Mutations in a nanobody modelled against an ATP synthase subunit

The target was a Bacteroidota protein containing the N-terminal domain of the ATP synthase F1 delta/epsilon subunit: MTVEIVTPEATLLSGEASQVLVPGSKSPFAMRENHQAIVSSLTPGVVKITRPNGEEVRVRISGNSVVEQHANRVVIVAQEAEMAE

The starting nanobody was: QVQLVESGGGLVQAGGSLRLSCAASGSISSMLSIGWYRQAPGKQRELVAVIFSSGYRYYADSVEGRSTISSDNAKNTVYLQLSSLKPEDTAVYYCNAISSSSGDSGGGEAYWGQGTQVTVSS

Predicted structure:
């Protein structure tokens, strides 16, 4: 599964992921390989990306943001995003 | 390299409608997403609507029910229809396209238009 996080200014992150946890507008949810296709709005919060090797990467997003998962591709379009600790 | 040109903005009374166009100099069928953002004076740029390569469409809460994003791939053009316009919809509207990545980082390229002014009077 691939993940991309993009902002108006640039692509912040791109690569392989085994799981992507997002701050969905109603509740946080996780996307994994072969997840049913979904589009959801996101609230400000932290996207947690688990790489296939188990490494975790955190990205803080703010403003109106959206995620699409389709065909094992996750694309997050965020108004603002930065790498988090 | 893709250039985006917005048009269709203007002055409209509250309750009115406008159709914004985003004409691309190249194929839009290869983009991951094409969307519309807006920036009101003194505010940050905010997402309005996105059409994804899958055909899924997303609308910000502020315009849901009052807007429609669509594409015409033969014309390399994306449209944003706005209806029931309110003074708070006054902003510069920008088209954005995000291409597939092909680099070491795997990141895509973002393309922006110059913007088109929408002004809604009460």
């Amino acid at each position: 599964m691939t993940v991309e996080i993009v902002t108006p200014e640039a692509t912040l992150l791109s690569g392989e992921a085994s799981q992507v946890l997002v701050p969905g507008s109603k509740s946080p949810f996780a996307m994994r390989e072969n997840h049913q296709a979904i589009v959801s709005s996101l609230t400000p919060g932290v996207v947690k990306i688990t790489r296939p090797n188990g490494e975790e990467v955190r990205v803080r997003i703010s403003g109106n943001s959206v995620v699409e998962q389709h065909a094992n591709r996750v694309v997050i379009v965020a108004q603002e995003a930065e790498m988090a600790e | 390299q893709v250039q985006l040109v917005e048009s269709g903005g203007g002055l409209v009374q509250a309750g009115g409608s406008l159709r914004l166009s985003c004409a691309a100099s190249g194929s839009i069928s290869s983009m991951l997403s094409i969307g519309w953002y807006r920036q009101a004076p003194g505010k940050q740029r905010e997402l309005v609507a996105v059409i994804f390569s899958s055909g899924y469409r997303y609308y910000a809460d502020s315009v849901e029910g009052r807007s429609t994003i669509s594409s015409d791939n033969a014309k390399n053009t994306v449209y944003l229809q706005l209806s029931s316009l309110k003074p708070e919809d006054t902003a510069v509207y920008y088209c954005n396209a995000i291409s597939s990545s092909s680099g070491d980082s795997g990141g895509g390229e973002a393309y922006w238009g110059q913007g088109t002014q929408v002004t809604v009077s009460s």

The site consisted mainly of target strands bearing Val6, Val39, Val66, Glu68, Val75 and Val77, together with loop residues such as Pro8. Numbering is sequential along each chain, with no antibody scheme. All structures and outcomes came from computation, not experiment. Each candidate was built from, and compared with, the best design so far, called the reference.

The first candidate changed the nanobody's CDR2 phenylalanine 52 to tyrosine and serine 54 to glutamine. Phe52 had packed against target Val66, Glu68 and Val77, while Ser54 hydrogen-bonded to Glu68 and touched His70. Predicted affinity decreased. No reliable complex emerged; either larger side chain may have crowded this patch.

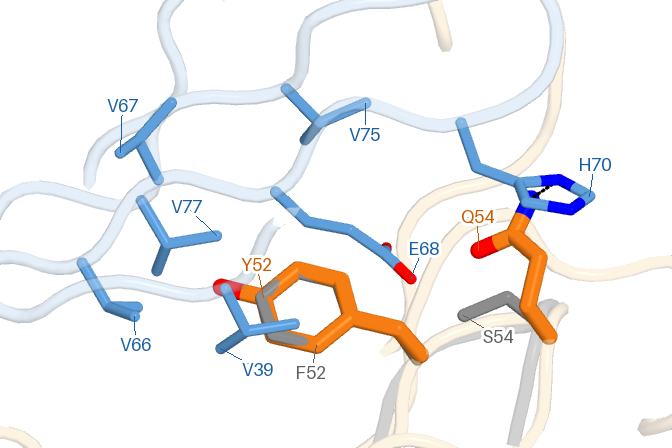
Phenylalanine 52 to tyrosine and serine 54 to glutamine near target Val66, Glu68 and His70, with old side chains gray, new ones orange and target residues blue. These views use one predicted model apiece and draw its polar contacts as dashes; only those that persist from model to model count as bonds in the text.

CDR2 tyrosine 56, which rested on target Val39, was mutated to arginine. Predicted affinity increased greatly, and this candidate became the reference. Arg56 kept the Val39 contact and formed a salt bridge with target Glu68, suggesting that a long, positive side chain suited a hydrophobic spot beside an acid. Framework Arg45 also paired with target Glu9.

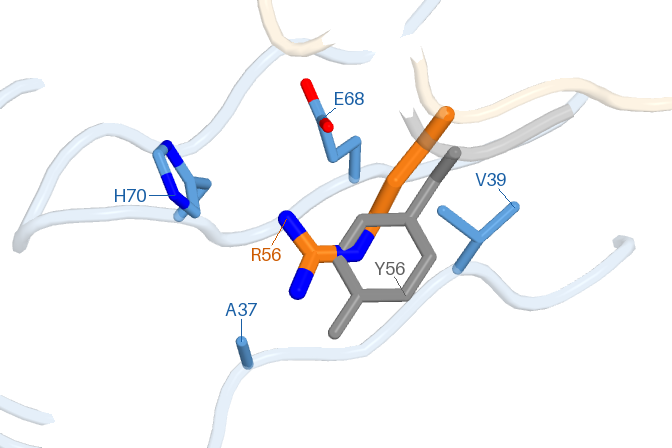
Tyrosine 56 to arginine near target Val39 and Glu68.

Next, CDR1 leucine 32 was changed to arginine and CDR3 asparagine 96 to glycine. Leu32 had contacted target Glu4 and Arg73; Asn96 only grazed Pro8. The pair decreased predicted affinity. Arg32 formed a salt bridge with target Glu4 and touched Val75, while Gly96 made no lasting contact. Phe52 lost target Val75 and Val77, and Arg45 its salt bridge, which may have outweighed the gains.

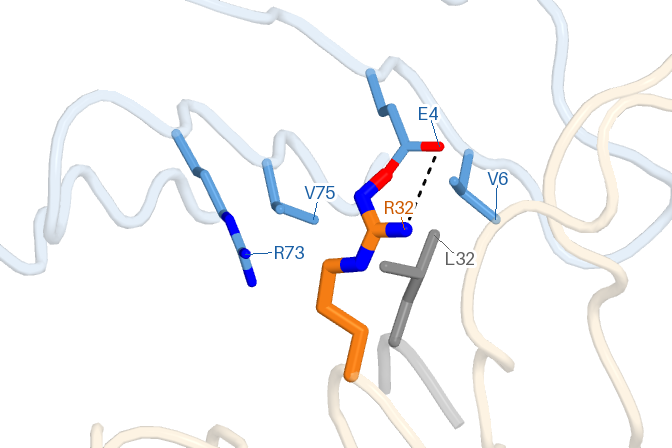
Leucine 32 to arginine near target Glu4, Arg73 and Val75.

CDR2 tyrosine 58, lying against target Ser41 and Val66, was mutated to isoleucine. Predicted affinity decreased. Ile58 kept both contacts and added target Val39 and Ser40, so lost contacts did not explain the result; a flat ring may simply have fitted better.

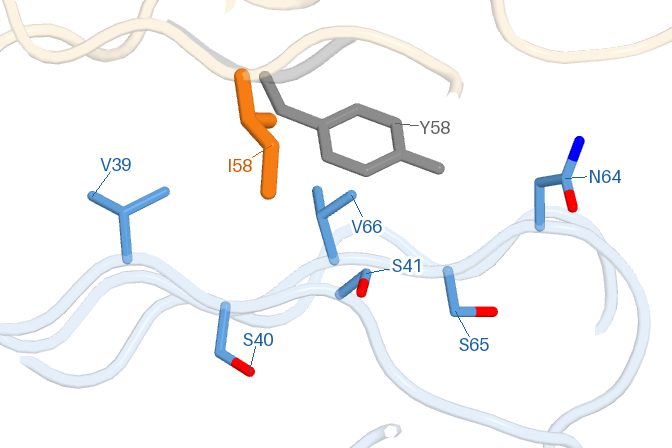
Tyrosine 58 to isoleucine near target Val39, Ser41 and Val66.

Another candidate combined phenylalanine 52 to alanine with tyrosine 58 to asparagine. Both rings had touched target Val66, with Phe52 also covering Glu68, Val75 and Val77, and Tyr58 Ser41. A large decrease in predicted affinity followed. The model could not place the nanobody with confidence, plausibly because much of the hydrophobic packing was gone.

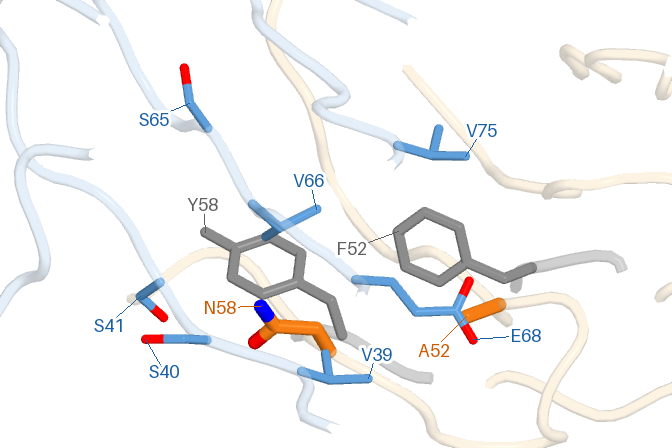
Phenylalanine 52 to alanine and tyrosine 58 to asparagine near target Ser41 and Val66.

CDR3 asparagine 96, at the fringe of target Pro8, was changed to lysine. Predicted affinity decreased sharply, and no dependable binding mode remained. The faint original contact did not account for this, although a long, charged side chain may have lacked room.

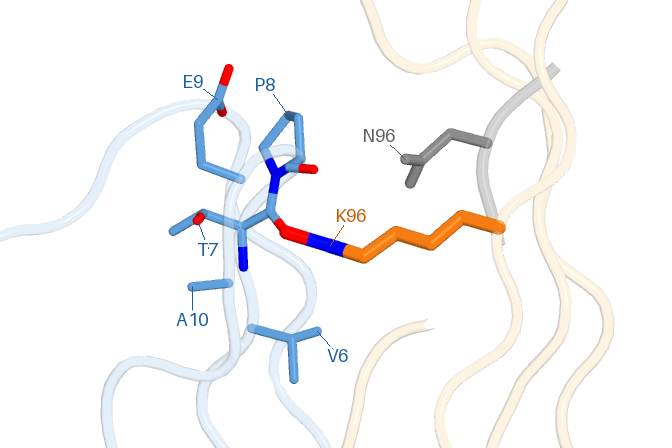
Asparagine 96 to lysine near target Pro8 and Glu9.

Phenylalanine 52 to glutamine replaced the ring that covered target Val66, Glu68, Val75 and Val77. The decrease in predicted affinity was large, and the modelled complex became uncertain. A flexible polar amide was probably a poor cover for the valines.

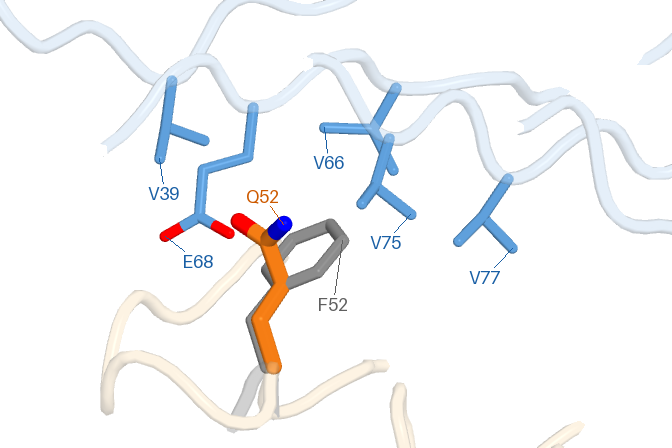
Phenylalanine 52 to glutamine, overlaid on the reference pose, near target Val66, Val75 and Val77.

Tyrosine 58, the partner of target Ser41 and Val66, was then mutated to arginine. Predicted affinity decreased steeply, with no well-defined complex. As with isoleucine, the ring was lost, and here a charge also had to be accommodated beside uncharged residues.

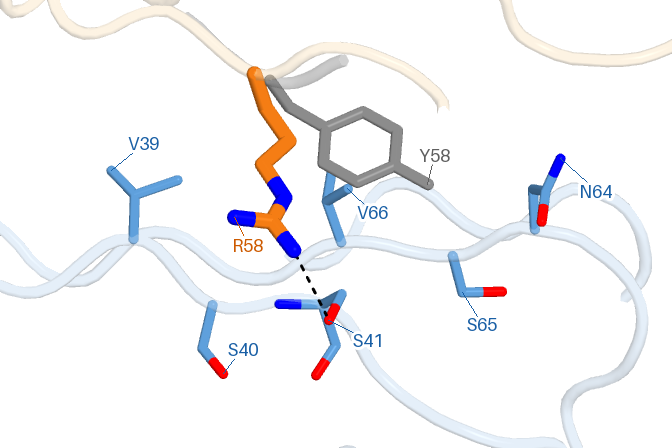
Tyrosine 58 to arginine near target Ser41 and Val66.

Phenylalanine 52 to alanine was paired with CDR3 alanine 110 to leucine. Phe52 had covered the target's valine patch, whereas Ala110 brushed Pro8, Glu9 and Ala10. Predicted affinity decreased greatly, and the nanobody's placement was unreliable. Loss of the ring was a likely cause, given the glutamine result, but the effect of Leu110 could not be separated.

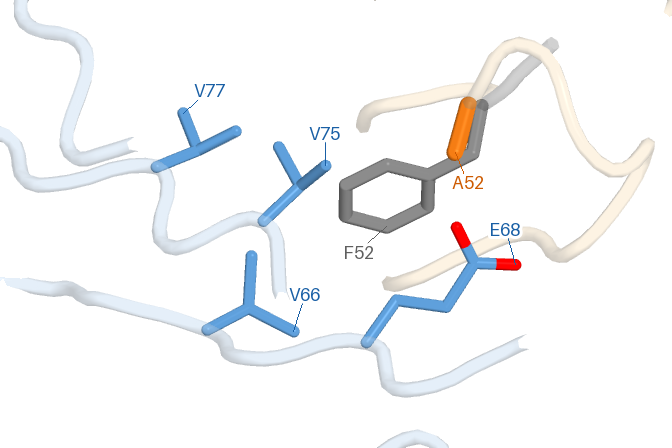
Phenylalanine 52 to alanine, overlaid on the reference pose, near target Val66, Val75 and Val77.

Alanine 110 to glycine removed the methyl group from a residue only lightly touching target Pro8, Glu9 and Ala10. Predicted affinity was essentially unchanged, and the reference was retained. Gly110 made a backbone hydrogen bond with target Glu9, while framework Trp112 switched its hydrogen bond from target Pro8 to Glu9. The methyl apparently contributed little.

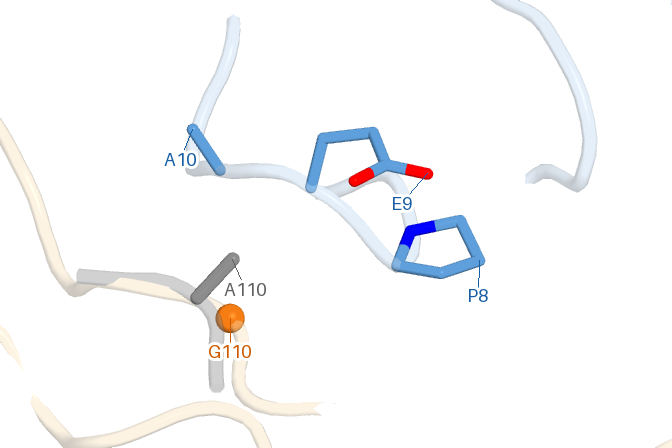
Alanine 110 to glycine near target Pro8, Glu9 and Ala10.

Leucine 32 to threonine was combined with alanine 110 to glutamine. Leu32 had lain against target Glu4 and Arg73, and Ala110 at the edge of the Pro8 loop. Predicted affinity increased greatly, and both mutations entered the reference. Thr32 packed on target Val75, while Gln110 reached target Val6 and hydrogen-bonded to the Thr7 backbone. Glutamine's length and amide tip plausibly suited this strand, although neither mutation was tested alone.

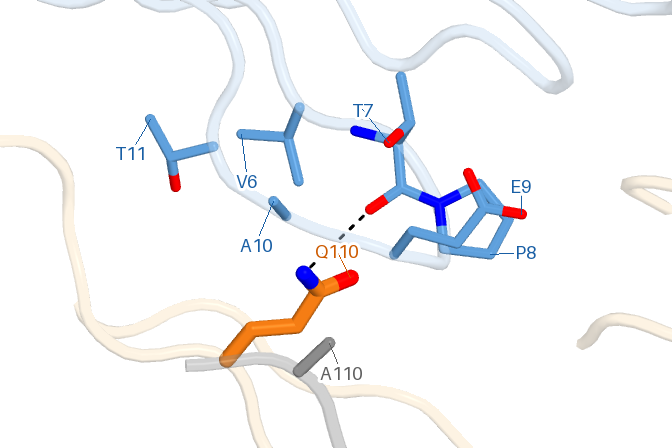
Alanine 110 to glutamine near target Val6 and Thr7.

The next candidate changed tyrosine 58 to asparagine and CDR3 glycine 106 to aspartate. Tyr58 had packed on target Ser41 and Val66; Gly106 skimmed Ser14. Predicted affinity decreased. Asn58 hydrogen-bonded to target Ser41 and still touched Val66, while Asp106 found no steady partner. The hydrogen bond may not have repaid the loss of the ring, though the aspartate could also have contributed.

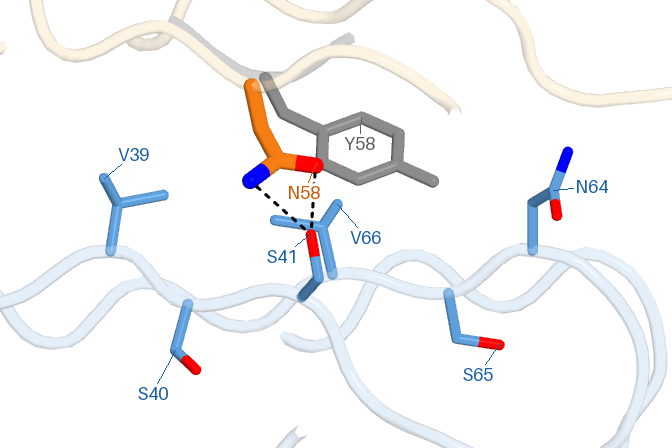
Tyrosine 58 to asparagine near target Ser41 and Val66.

Arginine 56, by then packed against target Ala37 and Val39, was mutated to isoleucine. This decreased predicted affinity. Ile56 touched only Val39. Like the original tyrosine, it offered no positive charge near target Glu68, so charge and reach probably both favored arginine.

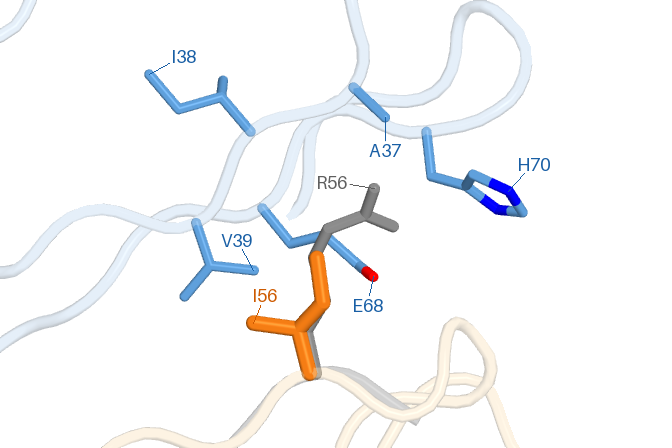
Arginine 56 to isoleucine near target Ala37, Val39 and Glu68.

Phenylalanine 52 to histidine accompanied CDR3 serine 100 to aspartate. Phe52 had contacted target Val39, Val66 and Glu68, and Ser100 grazed Arg73. Predicted affinity showed a large decrease, and no trustworthy pose was obtained. A smaller, more polar ring may have suited the valines poorly, but the aspartate's share was unknown.

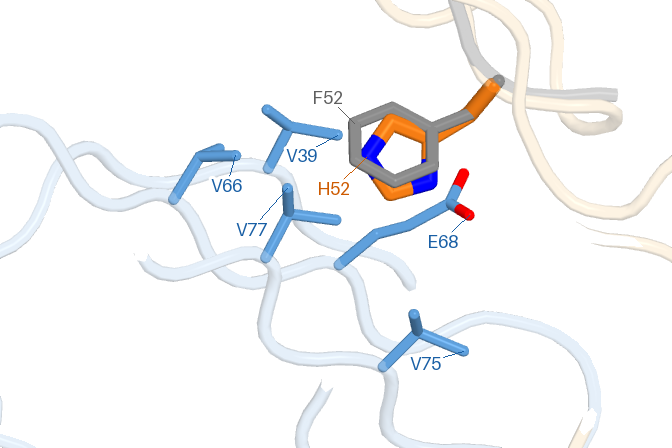
Phenylalanine 52 to histidine, overlaid on the reference pose, near target Val39, Val66 and Glu68.

Threonine 32 was changed to tyrosine and glutamine 110 to threonine. Thr32 had touched target Val75, while Gln110 engaged Val6 and the Thr7 backbone. Predicted affinity decreased greatly. Tyr32 spread over target Glu4, Arg73 and Val75, but Thr110 made only glancing contacts, and framework Leu47 lost its backbone hydrogen bond to target Gln79. Short reach at position 110, bulk at position 32, or both may have been responsible.

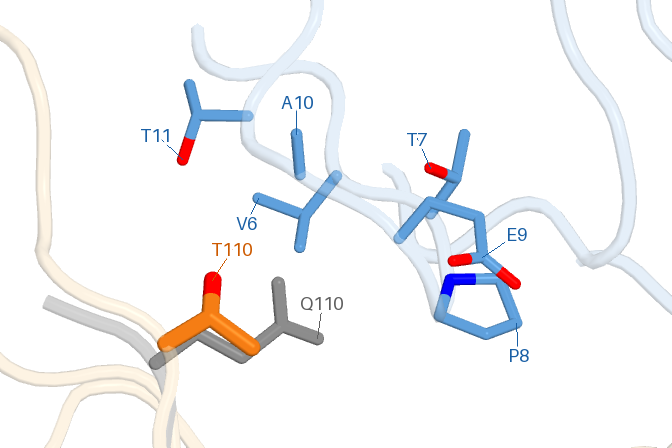
Glutamine 110 to threonine near target Val6 and Thr7.

CDR3 isoleucine 98, which packed on target Val6, was mutated to leucine. Predicted affinity increased, and the mutation was carried forward. Leu98 kept Val6 and also reached target Glu4, suggesting that branching farther from the backbone gave a better hydrophobic fit.

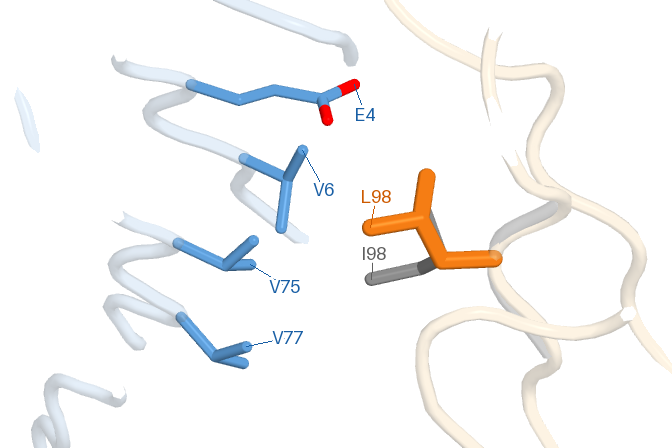
Isoleucine 98 to leucine near target Glu4 and Val6.

CDR1 serine 33 to tyrosine was combined with CDR3 serine 105 to glycine. Neither serine had a consistent target contact. An increase in predicted affinity made this candidate the reference. Tyr33 packed on target Val75 and Val77, Gly105 brushed Ser14, and Leu98 no longer reached Glu4. Added cover for the valines was a plausible reason, though the two mutations were not separated.

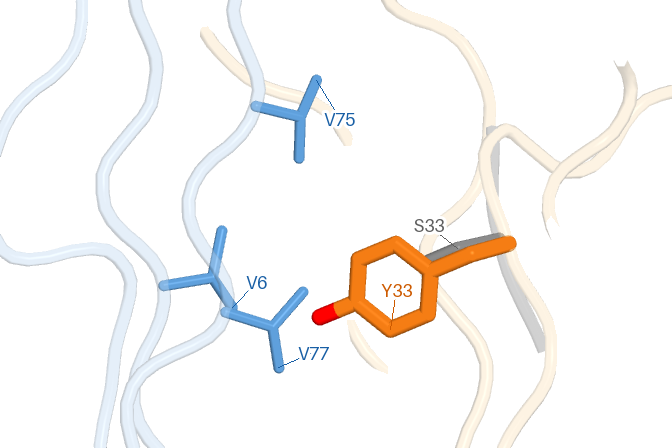
Serine 33 to tyrosine near target Val75 and Val77.

This was the best design overall, carrying Thr32, Tyr33, Arg56, Leu98, Gly105 and Gln110, with a confidently modelled interface and a predicted affinity far above that of the start. Its sequence was: QVQLVESGGGLVQAGGSLRLSCAASGSISSMTYIGWYRQAPGKQRELVAVIFSSGRRYYADSVEGRSTISSDNAKNTVYLQLSSLKPEDTAVYYCNALSSSSGDGGGGEQYWGQGTQVTVSS

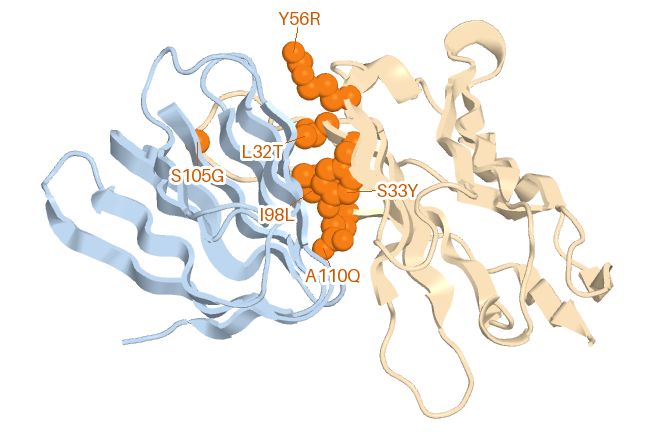
The final complex, with the target pale blue, the nanobody pale orange and side chains that differ from the start as orange spheres.

Overall, the predictions favored aromatic cover for the target's valines: nanobody Phe52 over Val39, Val66 and Val77, Tyr58 over Ser41 and Val66, and probably Tyr33 over Val75 and Val77. They favored a long, positive residue at position 56, although Arg56 finally packed on target Ala37 and Val39 without its earlier salt bridge. Target Val6 was best served by Leu98 and by Gln110, which also bonded to the Thr7 backbone and was favored together with a small Thr32. Nanobody Ser54 bonded to target Glu68, while framework Tyr37 and Trp112 held target Pro8, and Arg45, Glu46 and Leu47 engaged target Asn64 and Gln79. The predictions argued against replacing Phe52 or Tyr58, placing lysine at position 96, or assuming that an extra contact or salt bridge alone would improve a design.